The target is the thiol-disulfide isomerase or thioredoxin from Pontibacter indicus.

Target sequence: MPFYFLFLPWLLAFSLALGRSMAQHPQPSEPSIKIGQPVPDVSFSRVLHHPAGTARLSDFRGKLVLIDFWATWCGSCKLALPKLDAIQQEFGDKVQVLLVNSQSTGDTEAKIEKYFDRWRRPDGSRYPLAAAVNDTTLNALFPHQLIPHIVWIAPNGTLHAVTGADELTPEKVRAALKGNRRHTRNHDKP

Starting antibody Fv, with heavy (HC) and light (LC) chains each numbered sequentially: VH: QVQLQQSGAELVKPGASVKISCKASGVTFTDFYMNWVKQRPGKGLEWIGQIDADDGDTNYNGKFKGKATLTADKSSSTAYMQLSSLSSEDSAVYFCARDDGTDHTTAFEYWGQGTSVTVSS VL: DIQMTQTTSSLSASLGDRVTISCRASQDINNALNWYQQKPDGTVKLLIYYATTLTSGVPSRFSGSGSGTDYSLTISNLEQEDIATYFCQQVDSLIHTFGGGTKLEIK

Modelled complex:
């Protein structure tokens, strides 16, 4: 977001060039993406538990992407994490779970890393879920009031669903994958 | 076994400060948040805040910002809460509490015995 | 801040009764709700976490229920040792908040 539009009293010194009135201009939010529409590509500059350490959303094309907005202080988000881990394990290369901690949560990277260092599966192993930290990009694309907030992106890169964590079941994941398989196997006959 | 041992009762004057302690034993002190809870007579429990003893990270209830300051000493496995500018509304029992050592839940399984703070002129 | 309301501050019941204590959140807390028991001597004990999971060692006559904004603790055969004050706590936000408590007395 340009400096020009942030809490203007101390940012007005950076407002140059246009001869506009000093009045605050509301910045338009990005339009909500509708079910079935392409999701714009975005970059994540820091992704824990991901081999490249960074990612673009388009890197996951061909998989059902489950984006989970969460925070380390959110109790119901913590209840959802084992469900997401089980889904990632069951569906393997067909699904990509991506945990997203927005900068607005107030969590630091160090706190997020410590959370995963402490949190273990019942057998003592670490949860290897890919986790984007300090994200600044997705809140505008997917506005939400409550977390956990789950965004389902179809393998072809279109928005499939937006849900709470209660929809995170193997049955719902299979249904989402079958919808895309039906499009692939059904001829687009006129 | 996990034990949280708090310092003894305090009788203090209005406007003074007090620092109460919570010593942990039977658990790795730096693996968890230590929480602090206030209970006034005839009132419920109020969460004051928490501290991660490993790095000093704190989260405060806004009602207690400027009133309570949380610190921790790794070498003695002791968490501290300082209350400043004391008034009669600060007269209460104060508890330390922490979770059971798993980070997938936020539930206070271990509680200290409480420290009574009485503010009187 | 998420406000937690226990509208009943005091409750009297007879031994053997079924008792239900209610707790309401100002917004959906998605089962991130704990129940604590504080005995008359001041000691505090976790009874139930995440709305329905009974803490190890807590008698099975205690149970938790609810969802969204409305939660309940039920004691299904009240015993003398159940004289206590019961607090709910939400842990779904950065600021963890308690209900005002419900004091349970035996008639």
């Amino acid at each position: 977001m340009p400096f020009y539009f942030l809490f203007l009293p101390w940012l007005l010194a950076f407002s140059l060039a246009l001869g506009r009135s000093m009045a605050q201009h509301p910045q338009p939010s990005e339009p909500s993406i509708k079910i079935g529409q392409p999701v714009p590509d975005v970059s994540f500059s820091r992704v824990l538990h991901h081999p490249a350490g960074t990612a673009r959303l388009s890197d996951f094309r061909g998989k059902l992407v489950l984006i989970d907005f969460w925070a380390t202080w959110c109790g119901s988000c913590k209840l959802a994490l084992p469900k997401l881990d089980a889904i990632q394990q069951e569906f393997g290369d067909k699904v990509q779970v991506l945990l997203v901690n927005s900068q607005s949560t107030g969590d630091t990277e160090a706190k997020i890393e410590k959370y995963f260092d402490r949190w273990r599966r019942p057998d003592g192993s670490r949860y290897p879920l890919a986790a984007a930290v300090n994200d600044t990009t997705l809140n505008a694309l997917f506005p939400h009031q409550l977390i956990p907030h789950i965004v389902w992106i179809a393998p072809n890169g279109t928005l499939h669903a937006v849900t709470g964590a209660d929809e995170l079941t193997p049955e719902k994941v299979r249904a989402a994958l079958k919808g895309n398989r039906r499009h692939t196997r059904n001829h687009d006959k006129p | 076994q996990v034990q949280l041992q708090q310092s003894g009762a305090e009788l203090v004057k209005p406007g003074a400060s007090v620092k109460i302690s919570c010593k942990a034993s039977g658990v790795t002190f730096t693996d968890f948040y230590m929480n602090w809870v206030k209970q006034r007579p005839g009132k419920g429990l109020e969460w004051i805040g928490q501290i991660d003893a490993d790095d000093g990270d704190t989260n405060y209830n806004g009602k207690f910002k400027g009133k309570a300051t949380l610190t921790a000493d790794k070498s003695s496995s002791t968490a501290y809460m300082q209350l400043s500018s004391l008034s009669s509304e600060d007269s209460a029992v104060y508890f330390c509490a922490r979770d059971d050592g798993t980070d997938h839940t936020t539930a206070f399984e271990y509680w200290g015995q409480g420290t009574s703070v009485t503010v009187s002129s | 801040d998420i406000q937690m309301t226990q509208t009943t501050s005091s409750l009297s019941a007879s031994l053997g009764d079924r008792v239900t204590i209610s707790c309401r959140a100002s917004q959906d807390i998605n089962n991130a709700l704990n129940w604590y028991q504080q005995k008359p001597d001041g000691t505090v004990k976790l009874l139930i976490y995440y709305a329905t999971t009974l803490t190890s060692g807590v008698p099975s006559r205690f149970s938790g229920s609810g969802s969204g904004t409305d939660y309940s603790l039920t004691i299904s055969n009240l015993e003398q040792e159940d004289i206590a004050t019961y607090f709910c706590q939400q842990v779904d936000s950065l600021i963890h908040t308690f209900g005002g408590g419900t004091k349970l007395e035996i008639k």

All structures and effects on binding described here come from a predictive model, not from laboratory measurement.

Swap in LC N30V and the antibody is predicted to end up a far weaker binder than the starting design. The asparagine, in CDR-L1, rests against target S76. With valine, the antibody cannot be placed reliably on the target, so no contacts are available to explain the loss. The starting design is retained.

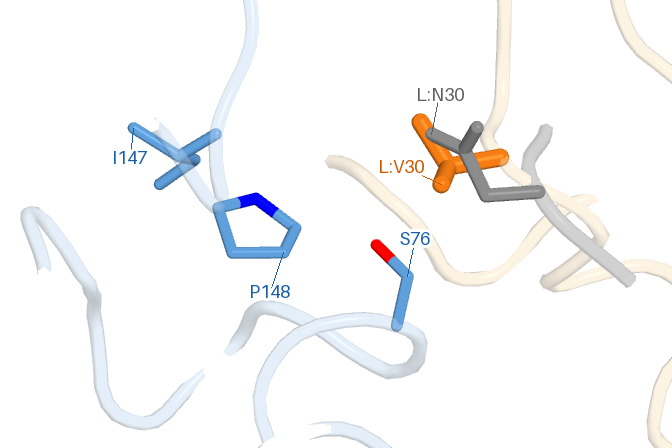
LC N30V near target S76, I147 and P148, with the old side chain in gray, the new one in orange and target residues in blue. Only one of the repeated predictions is pictured each time, with dashes for its possible hydrogen bonds; the discussion ignores those that don't recur across predictions.

Judged against the starting design, HC D103W confers improved predicted binding. The aspartate in CDR-H3 only grazes target W119, whereas tryptophan lies against target Y115 and R118 and makes a backbone hydrogen bond with Y115. Neighboring HC H104 also gains contact with target Y127. The broad indole ring probably covers a surface that the short, charged aspartate leaves unused. This mutation is carried forward.

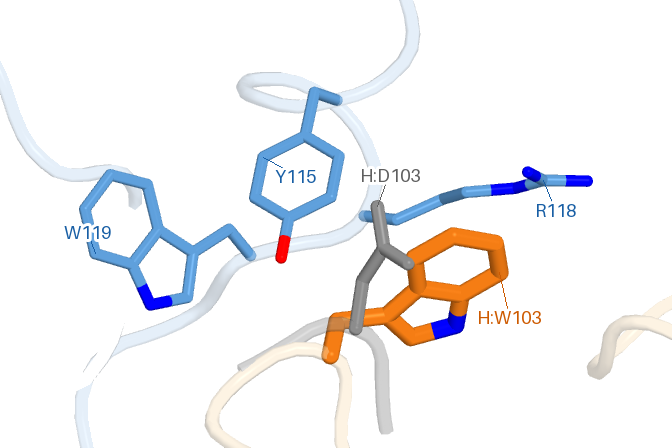
HC D103W with target Y115, R118 and W119.

Modelling of LC L94K places it above the best design so far. Like leucine, lysine at this CDR-L3 position leans on target W73, but it adds a hydrogen bond to the backbone of target T105. Its long hydrocarbon stem plausibly preserves the packing while its amine reaches a polar partner. HC H104 also picks up contact with target P82, and the mutation is kept.

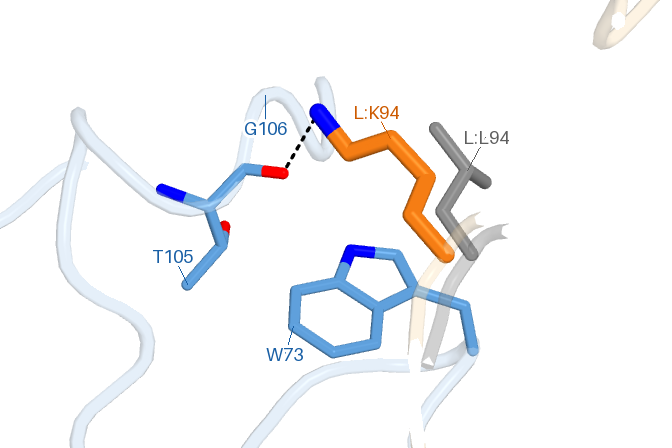
LC L94K with target W73, T105 and G106.

In the variant that adds LC N30V to this updated design, the predicted bond with the target is far weaker than in the best design so far. Valine sits against target S76 just as asparagine does, so the contacts do not account for the drop. The variant is set aside.

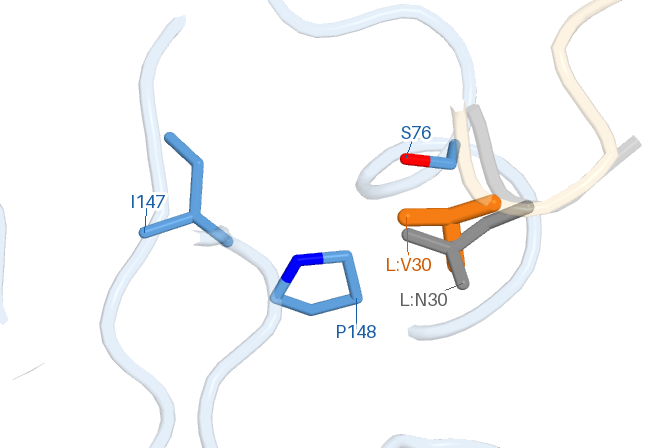
LC N30V with target S76, I147 and P148.

If HC D31H and LC V91Y are engineered in together, the target is expected to find the antibody a far looser partner. In CDR-H1, histidine meets target R118, where the aspartate has no stable contact. In CDR-L3, tyrosine keeps valine's backbone-to-backbone hydrogen bond with target G75 and adds packing there. HC D57 gains a salt bridge to target K114, but HC D54 loses its own, HC T30 loses its backbone hydrogen bond to target R118, and HC H104 leaves target P82. The losses may outweigh the gains, though neither mutation can be blamed alone. Neither is kept.

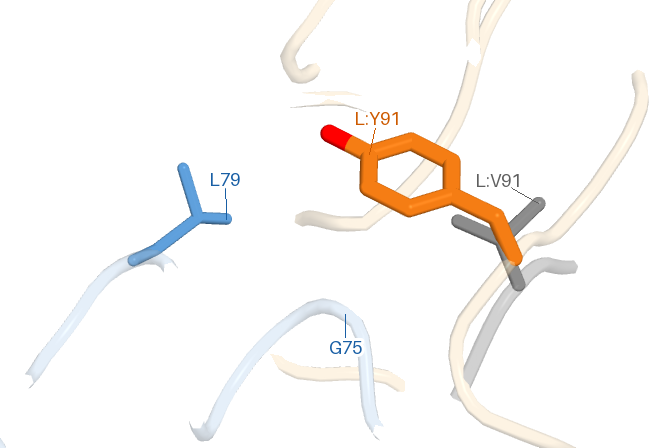
LC V91Y with target G75 and L79.

Swap in LC N30V together with LC D92Q and the antibody ends up a stronger predicted binder. Valine again contacts target S76. Glutamine, in CDR-L3, preserves the aspartate's hydrogen bonds to the side chain and backbone of S76 and adds one to the backbone of target I147, while HC H104 loses contact with target P82. Because LC N30V alone fares badly on the same background, glutamine appears to make the difference, perhaps through the added bond. Whether valine helps alongside it is untested. Both mutations are carried forward.

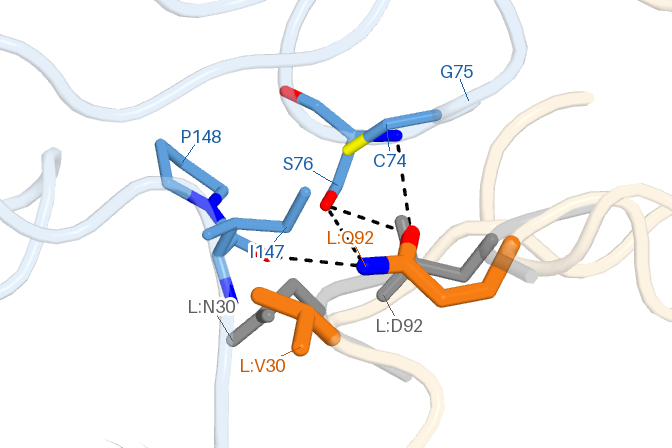
LC D92Q and LC N30V with target C74, G75, S76, I147 and P148.

Judged against the best design so far, HC T102G confers diminished binding in the model. This CDR-H3 threonine only brushes target R118, W119 and R120, and glycine holds no lasting contact. Those light touches may matter, or glycine may make the loop too flexible next to HC W103. Threonine stays.

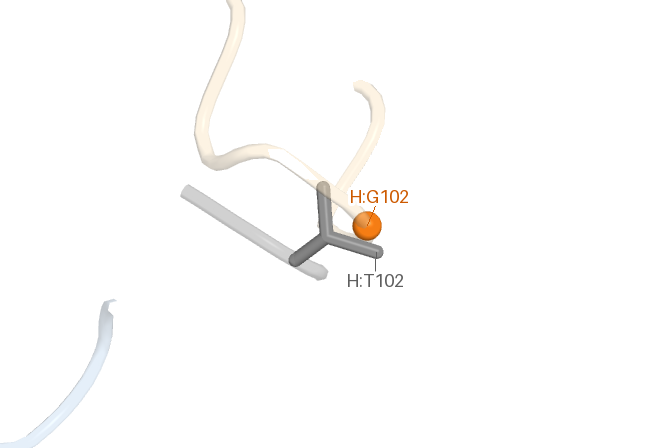
HC T102G, with no target residue near enough to be drawn.

Prediction places HC D54N about level with the best design so far. The CDR-H2 aspartate forms a salt bridge with target K114, whereas neutral asparagine merely skims target R118, and the bond from HC T30 to R118 disappears. However, HC D57 now pairs with K114, and HC D31 packs and forms a salt bridge with R118. Nearby acidic residues thus seem to compensate. The mutation is not adopted.

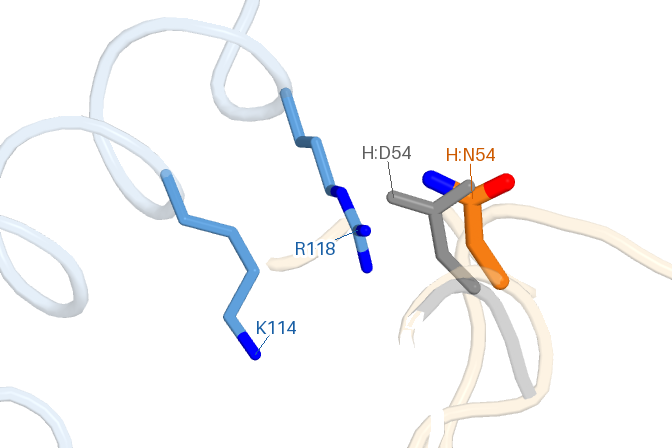
HC D54N with target K114 and R118.

In the HC D52F variant, computed binding is far weaker than in the best design so far. This CDR-H2 aspartate forms salt bridges with both target K114 and R118. Phenylalanine makes only glancing contact with R118, and HC T30 loses its bond to that arginine. An uncharged ring apparently cannot replace a carboxylate between two positive charges, so aspartate remains.

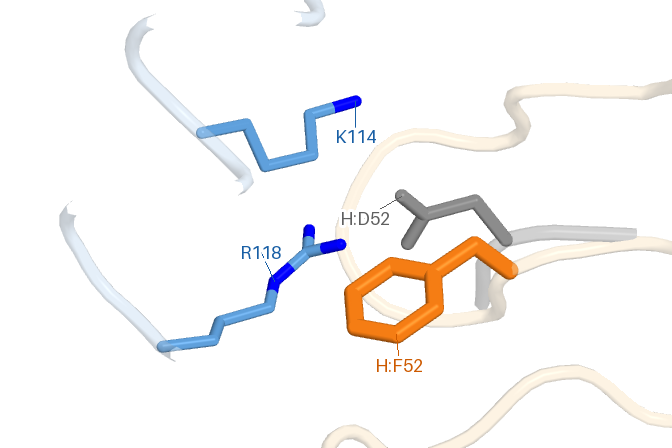
HC D52F with target K114 and R118.

If HC D52R is introduced instead, the target is predicted to find the antibody a much looser partner. Arginine lies against target K114, but it forfeits both salt bridges and brings a positive charge close to target R118. The HC T30 bond is again lost. Repulsion may contribute, although the missing negative charge is the likelier common cause for both replacements. The variant is rejected.

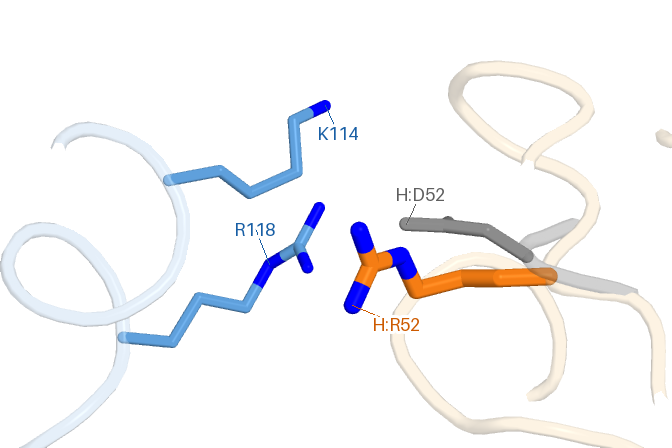
HC D52R with target K114 and R118.

Swap in LC A32N and the model yields a far weaker binder. The small CDR-L1 alanine fits against target G75, while the asparagine variant gives no dependable binding arrangement. Glycine allows a very close approach, so a larger, polar side chain may not fit, but there are no contacts to confirm this. Alanine is retained.

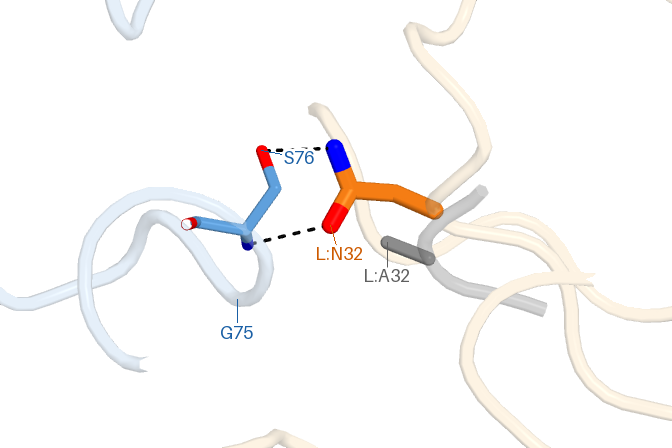
LC A32N with target G75 and S76.

Compared with the best design so far, LC Q92N confers essentially no change in predicted binding. Asparagine reproduces glutamine's hydrogen bonds to target S76 and the backbone of target I147, and HC N59 gains one to target K111. This suggests that the amide, which unlike aspartate can donate hydrogen bonds, matters more than side-chain length. Glutamine stays.

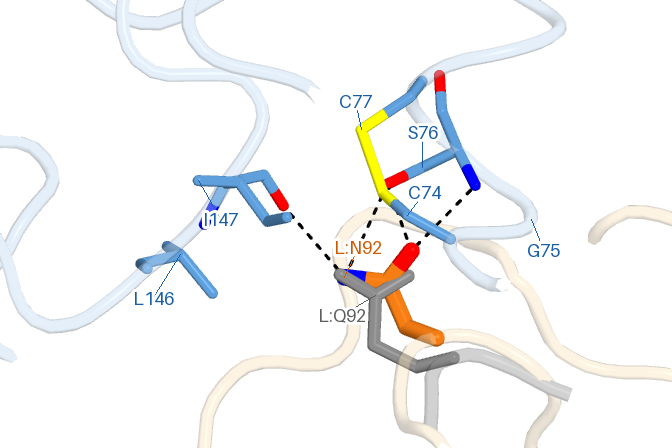
LC Q92N with target C74, G75, S76, C77, L146 and I147.

Modelling of HC W103Y puts it below the best design so far. Tryptophan by now spans target Y115, R118 and W119. Tyrosine contacts R118 and hydrogen bonds to it, but gives up both aromatic neighbors and the backbone bond with Y115. A single ring seems too small for this patch, and tryptophan is kept.

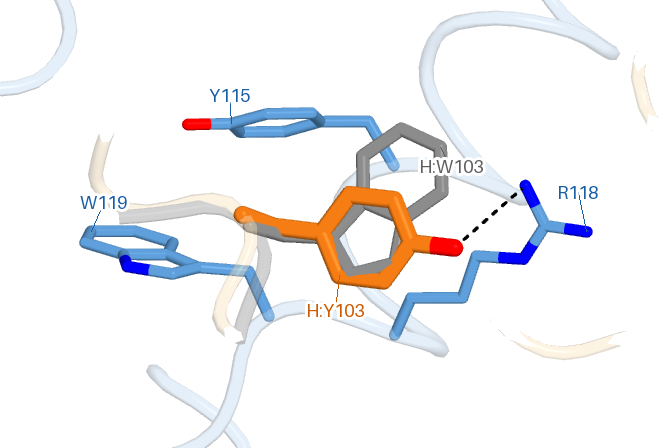
HC W103Y with target Y115, R118 and W119.

In the HC T106S variant, the modelled bond with the target is weaker than in the best design so far. Either residue at this CDR-H3 position hydrogen bonds to target K78, so the direct contact does not explain the result. With serine, however, HC H104 loses its hydrogen bond to the backbone of target R120, hinting that threonine's methyl group helps shape the loop. Threonine remains.

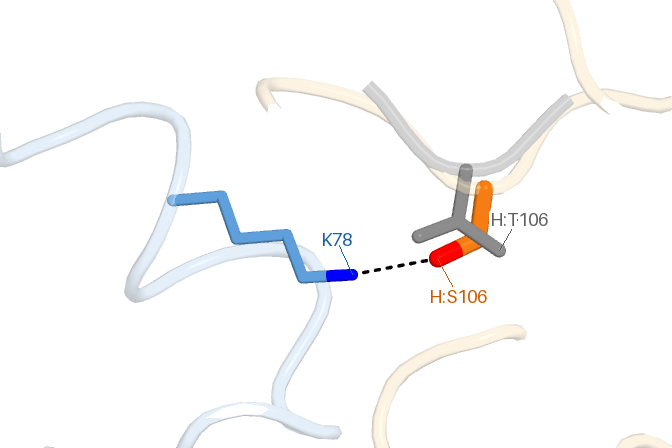
HC T106S with target K78.

If HC T105P is built into CDR-H3, the antibody is expected to become a looser partner for the target. Threonine scarcely reaches target K78, whereas proline settles against target L79. Yet the antibody shifts on the target, and HC W103 loses its backbone bond with target Y115 and its packing against Y115 and R118. Proline's constrained backbone probably buys one contact at the cost of more valuable ones. It is not kept.

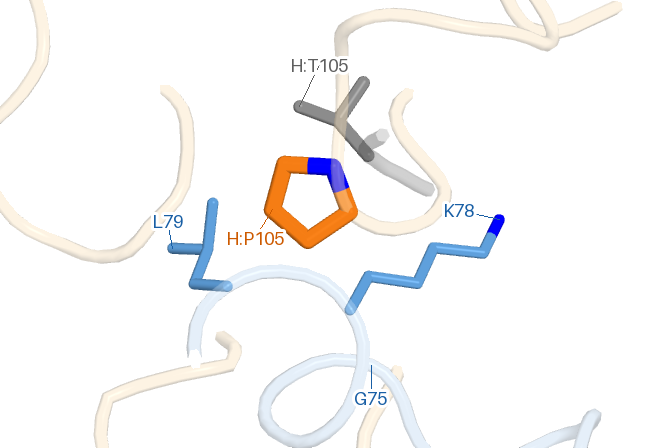
HC T105P with target G75, K78 and L79.

Swap in HC W103D and HC H104S together and the antibody ends up a weaker predicted binder. Tryptophan's hold on target Y115, R118 and W119 is lost, as are histidine's packing against target W119 and Y127 and its hydrogen bonds to W119 and the R120 backbone. Neither small replacement engages the target consistently, and HC T106 loses its bond to target K78. The two rings appear to anchor CDR-H3, although this variant cannot separate their contributions. Both are retained.

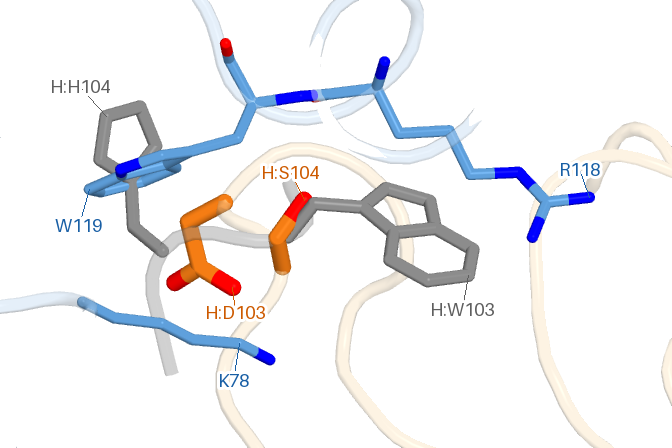
HC H104S and HC W103D with target K78, R118 and W119, the old binder superimposed on the new pose.

The best design overall carries HC D103W, LC N30V, LC D92Q and LC L94K. Its interface is modelled with confidence, and it is predicted to bind far better than the starting design.

Final sequence: VH: QVQLQQSGAELVKPGASVKISCKASGVTFTDFYMNWVKQRPGKGLEWIGQIDADDGDTNYNGKFKGKATLTADKSSSTAYMQLSSLSSEDSAVYFCARDDGTWHTTAFEYWGQGTSVTVSS VL: DIQMTQTTSSLSASLGDRVTISCRASQDIVNALNWYQQKPDGTVKLLIYYATTLTSGVPSRFSGSGSGTDYSLTISNLEQEDIATYFCQQVQSKIHTFGGGTKLEIK

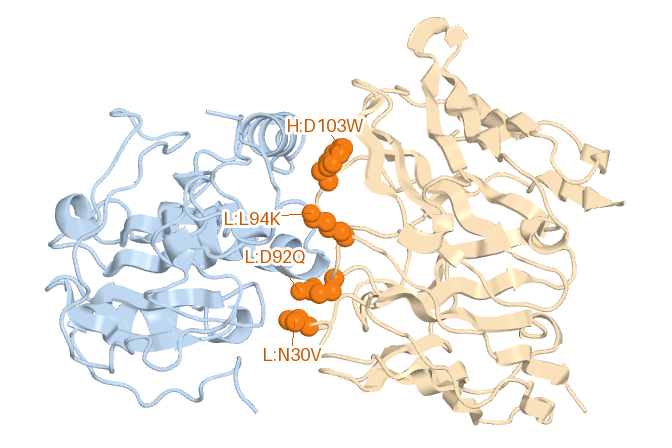
The whole final complex, with the target in pale blue, the binder in pale orange and side chains that differ from the start as orange spheres.

The predictions favor a binder matched to three regions of this target. The basic patch of target K111, K114 and R118 calls for acidic CDR-H2 residues. HC D52 tolerates neither the aromatic nor the positive replacement tried, while HC D54 can become asparagine with HC D55 and HC D57 still present. The surface formed by target Y115, R118, W119 and Y127 favors rings in CDR-H3, with tryptophan preferred to tyrosine at HC 103 and histidine beside it at HC 104. The flanking threonines are best preserved, since glycine at HC 102, proline at HC 105 and serine at HC 106 each lower predicted binding.

Around target W73, G75, S76 and I147, the predictions favor a small alanine at LC 32, an amide at LC 92 and lysine at LC 94, although the lysine retains only its W73 packing in the final model. LC Y50 and LC V91 supply hydrogen bonds to the backbone of target G75. The models argue against combining LC V91Y with HC D31H, and against valine at LC 30 while LC 92 is still aspartate.